Target, a PqqD family protein from a Xanthomonadales bacterium: MAIGEVNQGGCFELLPGVVWQPLDDGVMLLDTAKGQYFELNPSGSRMFELLLRESSVAAVAERLLIEFDTDLAQLRPDLDALIEELEQAALIRPVRPAESRS

Starting design, a 75-residue minibinder: MSDEVYIYINPTNNFSEEQLEELAELFNPYADAEIKEDEDGEPYLEIEIDEDDKEEYIEILLEILKDIVEEKRRR

In silico complex, binder last:
């Protein structure tokens, strides 16, 4: 069952009704609430998978730095842009944030 | 309760017209699938799923989509 899956400690989670499946060359997502289909290329797919698994965005970036021959100044803007795109498309949302301070 | 879920598959970047026709043929046993044209005249696939059945049929649709997408370079 794809719907109702519990994330395993990721810093982001899928919104209700969003399902996904890996491709040989990326990831596809289907937003069943809006009826929209999305694909991610290989690099975006890896970022997406790590966002669902790693405990923080910083941890995602650290994993990506190990896996790719790049530096944080190049990587972090791409990661932040992907997060923004996925949030604006209503595909992901942050898992309950740490205590806020005001 | 909501009655139907609509899903739209746009062909321009990832699916040929032949693949859209195959998707419609494969989806129709499970969901109402119809090829339509957008404002630019490009074909797209509209899929209508009864909300009561959506969990079951979404899994089937994802498997069909995966098969077509992964075969796209061979066809």
């Amino acid at each position: 069952m794809a719907i109702g899956e519990v994330n395993q400690g990721g810093c982001f989670e899928l919104l209700p009704g969003v399902v996904w499946q890996p491709l040989d060359d990326g990831v596809m997502l289907l937003d069943t609430a809006k009826g929209q289909y999305f694909e991610l290329n290989p690099s975006g797919s890896r970022m997406f998978e790590l966002l669902l698994r790693e405990s923080s965005v910083a941890a995602v970036a650290e994993r990506l730095l190990i896996e790719f021959d790049t530096d944080l100044a190049q990587l972090r803007p791409d990661l932040d842009a992907l997060i923004e795109e996925l949030e604006q498309a209503a595909l992901i949302r942050p898992v309950r944030p740490a205590e806020s301070r005001s | 309760m909501s009655d139907e879920v609509y899903i739209y598959i746009n062909p321009t970047n990832n699916f040929s017209e032949e693949q859209l026709e195959e998707l419609a043929e494969l989806f129709n046993p499970y969901a109402d699938a119809e090829i339509k044209e957008d404002e630019d005249g490009e074909p797209y696939l509209e899929i209508e799923i009864d909300e009561d059945d959506k969990e079951e049929y979404i899994e089937i649709l994802l498997e069909i989509l995966k098969d077509i997408v992964e075969e796209k370079r061979r066809r």

The site lies mostly on the target's strands, which present V19, L23, M28, L30 and Y37 beside the polar Q21 and E39, with D24 and T32 to K34 in loops. The binder meets it mainly with strand 1 and helix 2. Every structure and binding effect described here is computed, and none is measured.

## Position 59

Problem: Is predicted binding gained or reduced with E59→N in the binder's helix 2?

Solution: Neither; it's essentially unchanged. Neither the glutamate nor the asparagine keeps a steady contact with the target, so the negative charge seems to matter little here. The starting design stays.

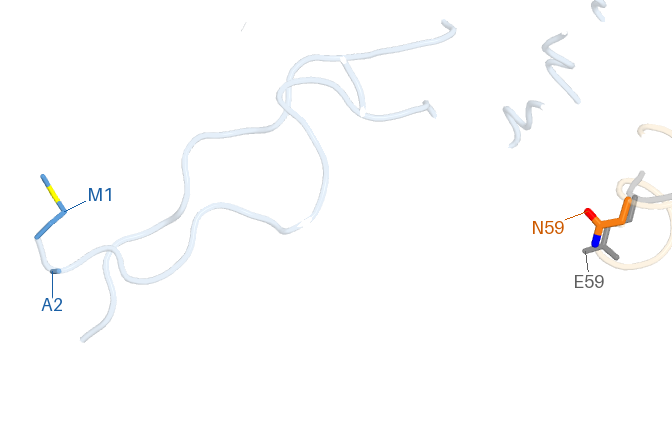
E59→N, with the old side chain in gray, the new one in orange, and target M1 and A2 in blue. Dashes in these pictures mark polar contacts in a single prediction; some don't hold up in repeat predictions, and the text doesn't count them.

## Position 5

Problem: In modelled binding, is the V5→L variant an improvement or a regression over the best design so far?

Solution: Neither; it performs on par. This strand 1 valine only grazes target T32, and leucine does the same despite its extra carbon. V5 stays.

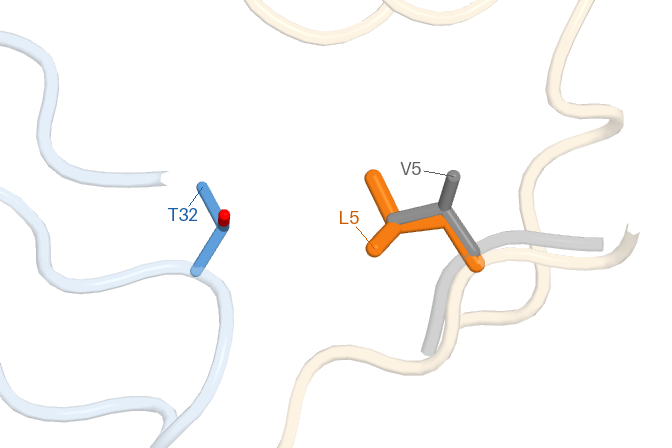
V5→L beside target T32, with the old binder laid onto the new pose.

## Position 69

Problem: Is V69→F predicted to make this binder stickier to the target?

Solution: No, less sticky. V69, on helix 2, rests against target L23, while the phenylalanine variant cannot be placed with confidence. A rigid aromatic ring may be too bulky for a space that suits valine, and the mutation is dropped.

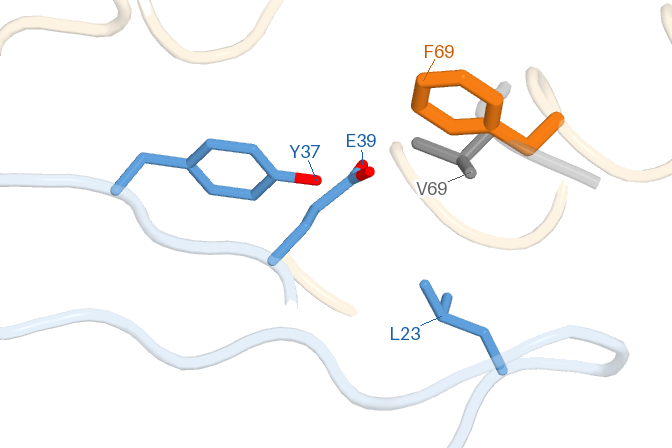
V69→F laid onto the earlier design's pose, with target L23, Y37 and E39.

## Positions 3, 10 and 12

Problem: Is computed binding gained or reduced with the loop mutations D3→E, N10→R and T12→S?

Solution: Gained. None of the three original residues holds a steady contact. Now R10 hydrogen-bonds to the backbone of target K34 and lies against target G35, with which it also pairs backbone to backbone. S12 brushes target Y37, and E3 stays free.

Strand 1 changes too: I7 gains packing and Y8 a backbone hydrogen bond with target T32, and I9 meets target L30. On helix 2, I58, L62 and V69 lose their contacts with target T32, L30 and L23, respectively. Anchoring by R10 is a plausible cause of the gain, though no variant isolates it. All three mutations carry forward.

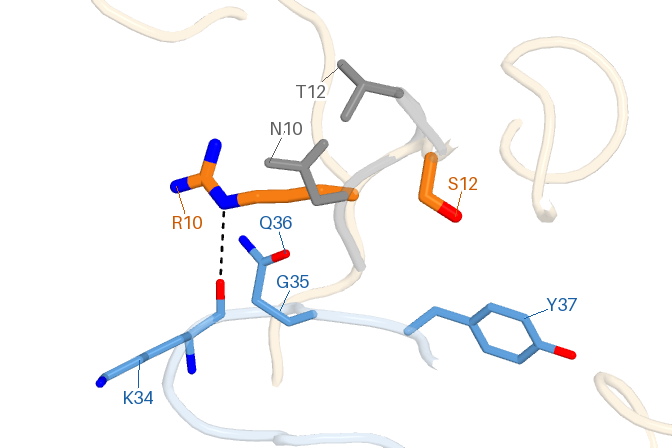
N10→R and T12→S with target K34, G35, Q36 and Y37, the old binder laid onto the new pose.

## Positions 8, 9 and 10

Problem: Is the variant with Y8→H, I9→Y and R10→N a predicted improvement or a regression?

Solution: A regression. In the best design so far, Y8 pairs with the backbone of target T32 and G35 and leans on target A33, I9 touches target L30, and R10 holds target K34 and G35. The variant has no reliable pose. Altering three consecutive contact residues may disturb the backbone pairing, but the blame cannot be divided. None is kept.

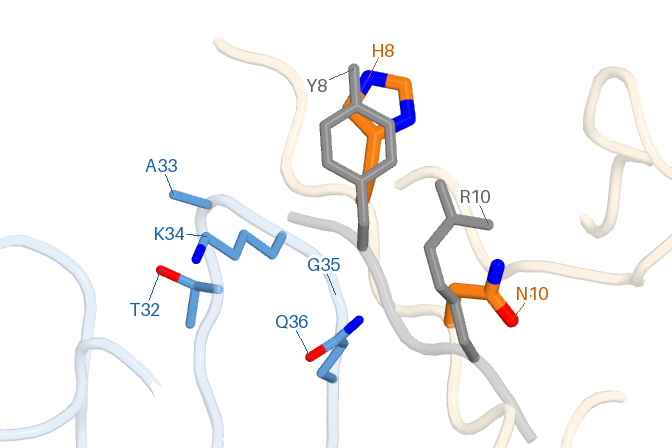
Y8→H and R10→N with target T32, A33, K34, G35 and Q36.

## Positions 8, 63 and 65

Problem: Do Y8→M, E63→A and L65→E make the modelled binder stickier?

Solution: No, far less sticky, and its placement becomes uncertain. Methionine removes the ring from a residue that lies against target A33, and alanine shortens one that lightly touches target Q21. L65 sits against target M28 and Y37, where burying a charged glutamate would probably be costly. That is a likely culprit, though untested alone. All three are discarded.

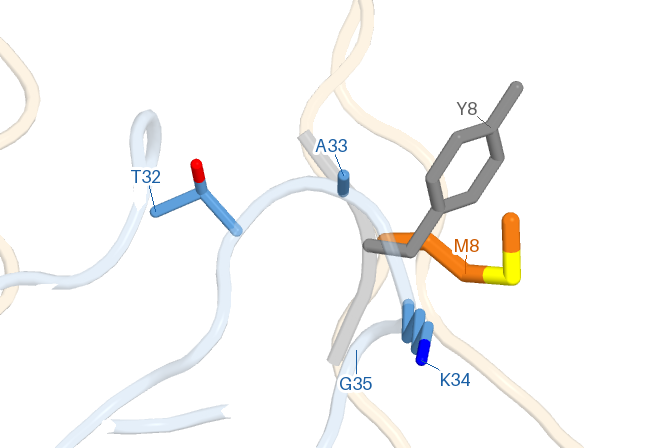
Y8→M laid onto the earlier design's pose, with target T32, A33, K34 and G35.

## Position 9

Problem: Is predicted binding gained or reduced with I9→H?

Solution: Reduced. I9 makes a hydrophobic contact from strand 1 to target L30, and with histidine no dependable pose emerges. A polar ring is presumably a poor partner for leucine. The earlier variant containing Y9 also fits a preference for an aliphatic side chain, and I9 stays.

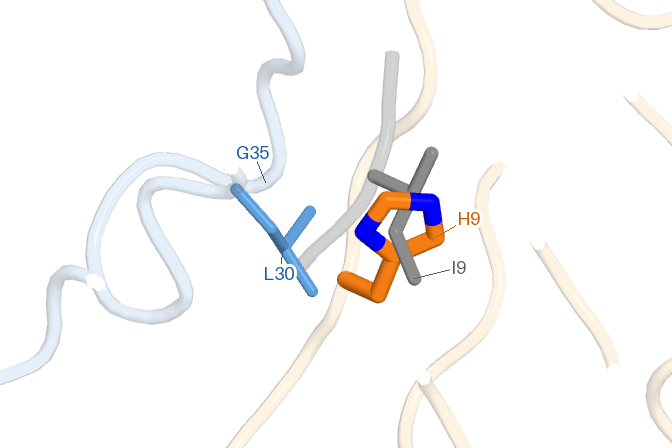
I9→H with target L30 and G35.

## Position 7

Problem: In computed binding, is I7→P an improvement or a regression?

Solution: A large regression. I7 lies against target T32, and the proline variant cannot be confidently positioned. Proline lacks an amide hydrogen and restricts the backbone, so it probably distorts strand 1 just where its neighbour Y8 pairs with the target. I7 is retained.

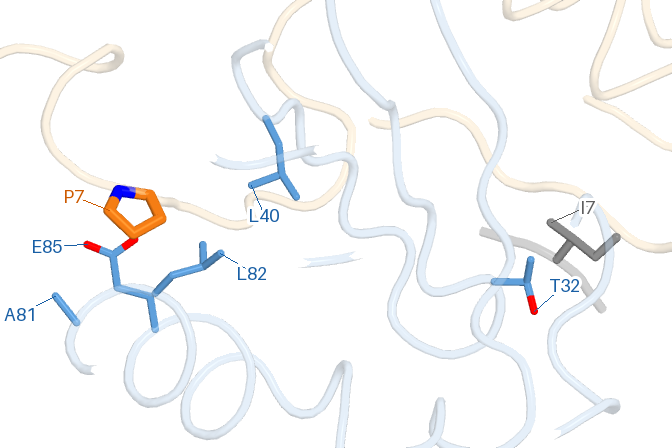
I7→P laid onto the earlier design's pose, with target T32, L40, A81, L82 and E85.

## Position 14

Problem: Is N14→K expected to make this binder stickier?

Solution: Yes, stickier. This loop residue touches target Y37 and E39 both before and after, so the contacts alone do not explain the gain. Lysine's long chain may suit the tyrosine ring, and its positive charge the glutamate, although no salt bridge appears. K14 carries forward.

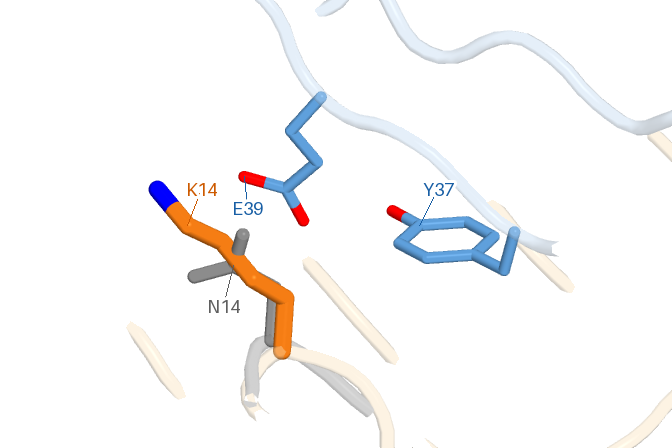
N14→K with target Y37 and E39.

## Positions 8, 14 and 62

Problem: Is modelled binding gained or reduced with Y8→W, K14→R and L62→A?

Solution: Greatly reduced, leaving no trustworthy pose. Beforehand, Y8 engages target T32 and A33, K14 meets target Y37 and E39, and L62 covers target V19. Tryptophan may crowd the strand, arginine keeps the charge but changes its shape, and alanine may leave a gap beneath helix 2. Their effects cannot be separated, and none is adopted.

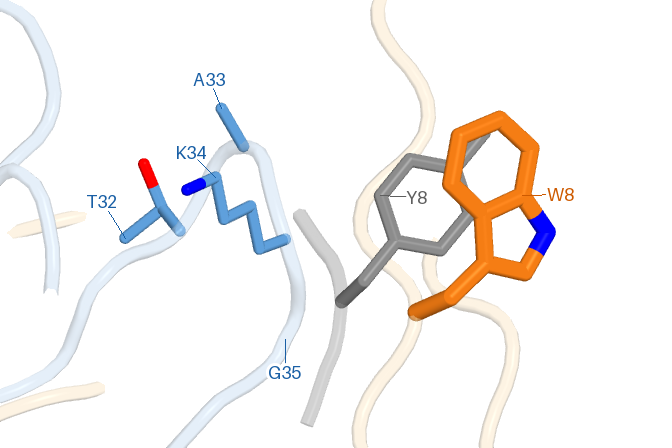
Y8→W with target T32, A33, K34 and G35.

## Positions 54 and 73

Problem: Is the variant with K54→Y and R73→K a predicted improvement or a regression?

Solution: An improvement. Near one end of helix 2, Y54 grazes target V19, where K54 has no lasting contact. Near the other, K73 preserves arginine's salt bridge with target E39. Between them, binder E63 regains a hydrogen bond to target Q21. These small changes may add up, but neither mutation earns the credit alone. Both are kept.

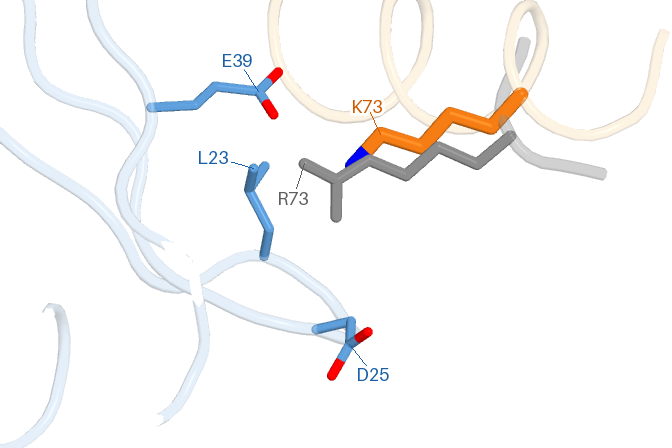
R73→K with target L23, D25 and E39.

## Position 52

Problem: Does D52→E make the modelled binder stickier?

Solution: No, about equally sticky. The mutation lengthens an acidic side chain on helix 2 by one carbon, and neither version engages the target. D52 stays.

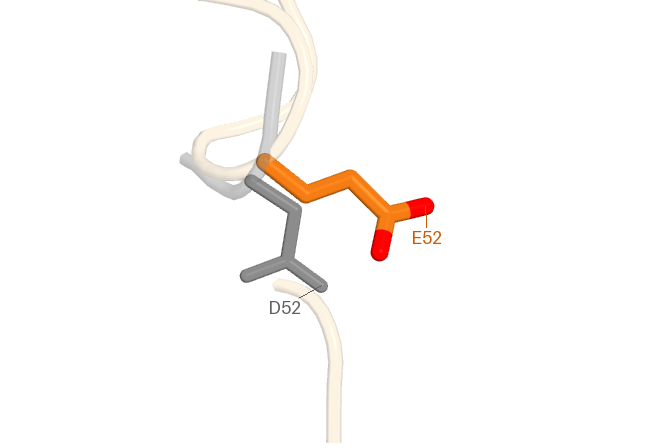
D52→E, with no target residue close enough to draw.

## Positions 16, 21 and 59

Problem: Is computed binding gained or reduced with S16→D, E21→Y and E59→N?

Solution: Gained. Binder positions 16, in a loop, and 21, on helix 1, have no steady target contact before or after. E59 by now touches target I3, and N59 gives that up. The contacts do not explain the gain, which might arise within the binder's own fold. E59→N alone makes little difference in the starting design, but its share here is unknown. All three carry forward.

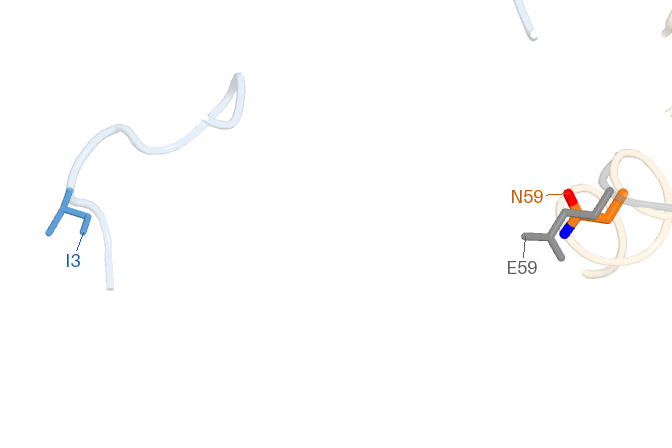
E59→N with target I3.

## Positions 1, 2 and 17

Problem: In predicted binding, are M1→D, S2→E and E17→K together an improvement or a regression?

Solution: Neither; the variant performs on par. The two terminal residues and position 17, on helix 1, remain off the interface. Binder L62 loses its contact with target M28, and E63 its hydrogen bond to target Q21, without an evident net cost. The mutations are not kept.

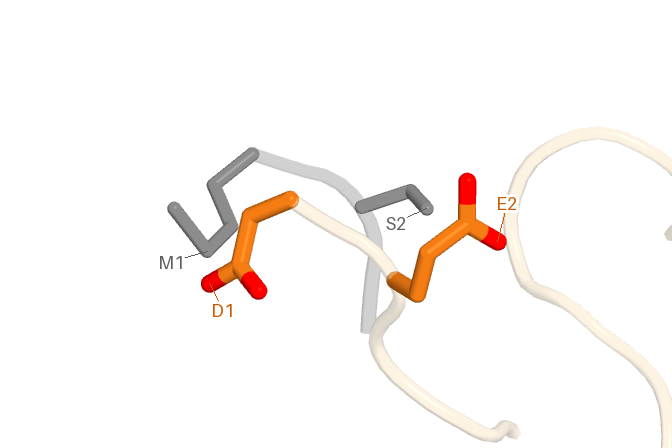
M1→D and S2→E, with no target residue near enough to show.

## Positions 11 and 17

Problem: Are P11→L and E17→K expected to make this binder stickier?

Solution: No, far less sticky. Neither position holds a steady target contact before or after, so direct contacts offer no explanation. Since E17→K is tolerated in the previous variant, suspicion falls on P11→L. Proline's rigidity may shape the loop that presents R10 and K14 to the target. Both mutations are dropped.

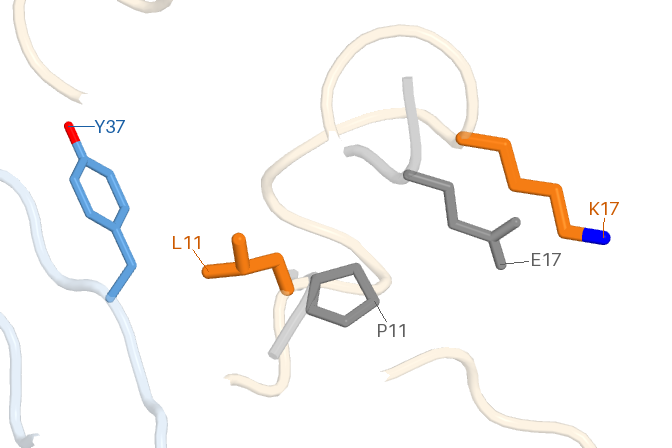
P11→L and E17→K with target Y37.

## Position 52 again

Problem: Is predicted binding gained or reduced with D52→E, now that the binder carries D16, Y21 and N59?

Solution: Neither; it's about the same. Both acids again lack a steady partner on the target, so the extra length seems to offer nothing. D52 remains.

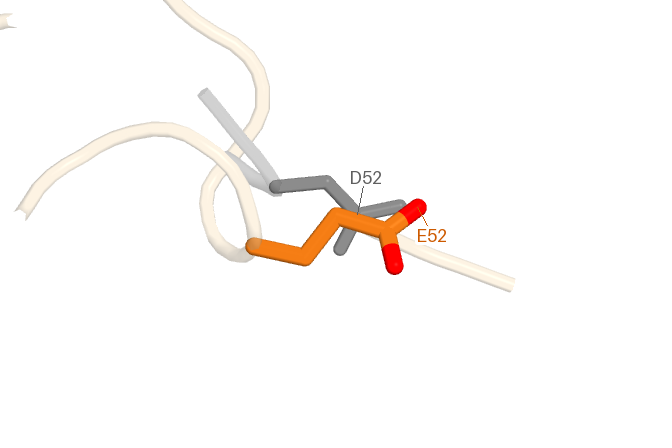
D52→E, with no target residue within drawing range.

## Position 1

Problem: In modelled binding, is M1→D alone an improvement or a regression?

Solution: Neither; it performs on par. The binder's first residue makes no lasting target contact, whether hydrophobic or acidic, and M1 stays.

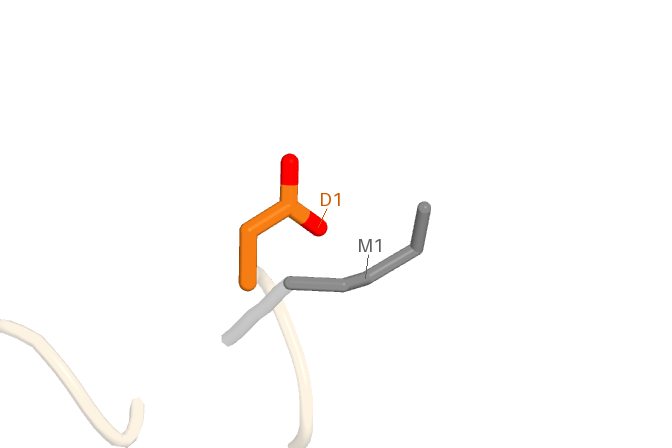
M1→D, with no target residue close enough to appear.

## Positions 11, 42 and 68

Problem: Are P11→L, E42→K and I68→Y predicted to make this binder stickier?

Solution: No, far less sticky. L11 does gain a backbone hydrogen bond with target G35 and packing against target Y37, while positions 42, on strand 3, and 68, on helix 2, stay out of contact. But binder K14 parts from target E39, I58 leaves target V19, and K66 loses its hydrogen bond to the backbone of target P22.

Both variants containing P11→L fare much worse, which supports a structural role for the proline without proving it. New local contacts can come with losses across the interface. None of the three is kept.

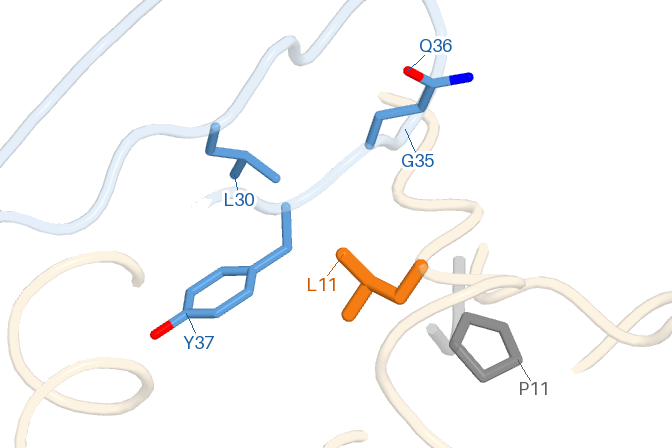
P11→L with target L30, G35, Q36 and Y37.

## The resulting design

The best design overall: MSEEVYIYIRPSNKFDEEQLYELAELFNPYADAEIKEDEDGEPYLEIEIDEDDYEEYINILLEILKDIVEEKKRR

It carries D3→E, N10→R, T12→S, N14→K, S16→D, E21→Y, K54→Y, E59→N and R73→K. Its predicted binding is far better than that of the starting design, and its interface is modelled with confidence.

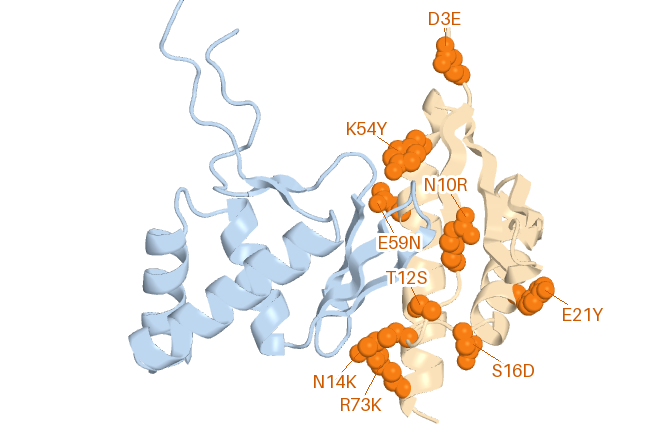
The final complex, with the target in pale blue, the binder in pale orange, and side chains that differ from the start as orange spheres.

## What does this target want from a binder?

The predictions favor a strand and loop that hydrogen-bond to the target's backbone at T32, K34 and G35. On the binder, that means branched hydrophobic I7 and I9 flanking Y8, followed by R10 and a proline at 11 that probably holds the loop in shape. K14 supplies a long, positive side chain beside target Y37 and E39, and F15 adds aromatic packing against the same tyrosine.

Along helix 2, they favor aliphatic I58, L62, L65 and V69 over target V19, M28 and Y37. Polar residues line that patch: binder E63 bonds to target Q21, K66 and E70 bond to the target's backbone at P22 and D24, and K73 pairs with target E39.

The single mutations to avoid are proline at binder position 7, histidine at 9 and phenylalanine at 69. With less certainty, because they appear only in combinations, the predictions also disfavor replacing Y8 or P11, shrinking L62 and putting a charge at 65.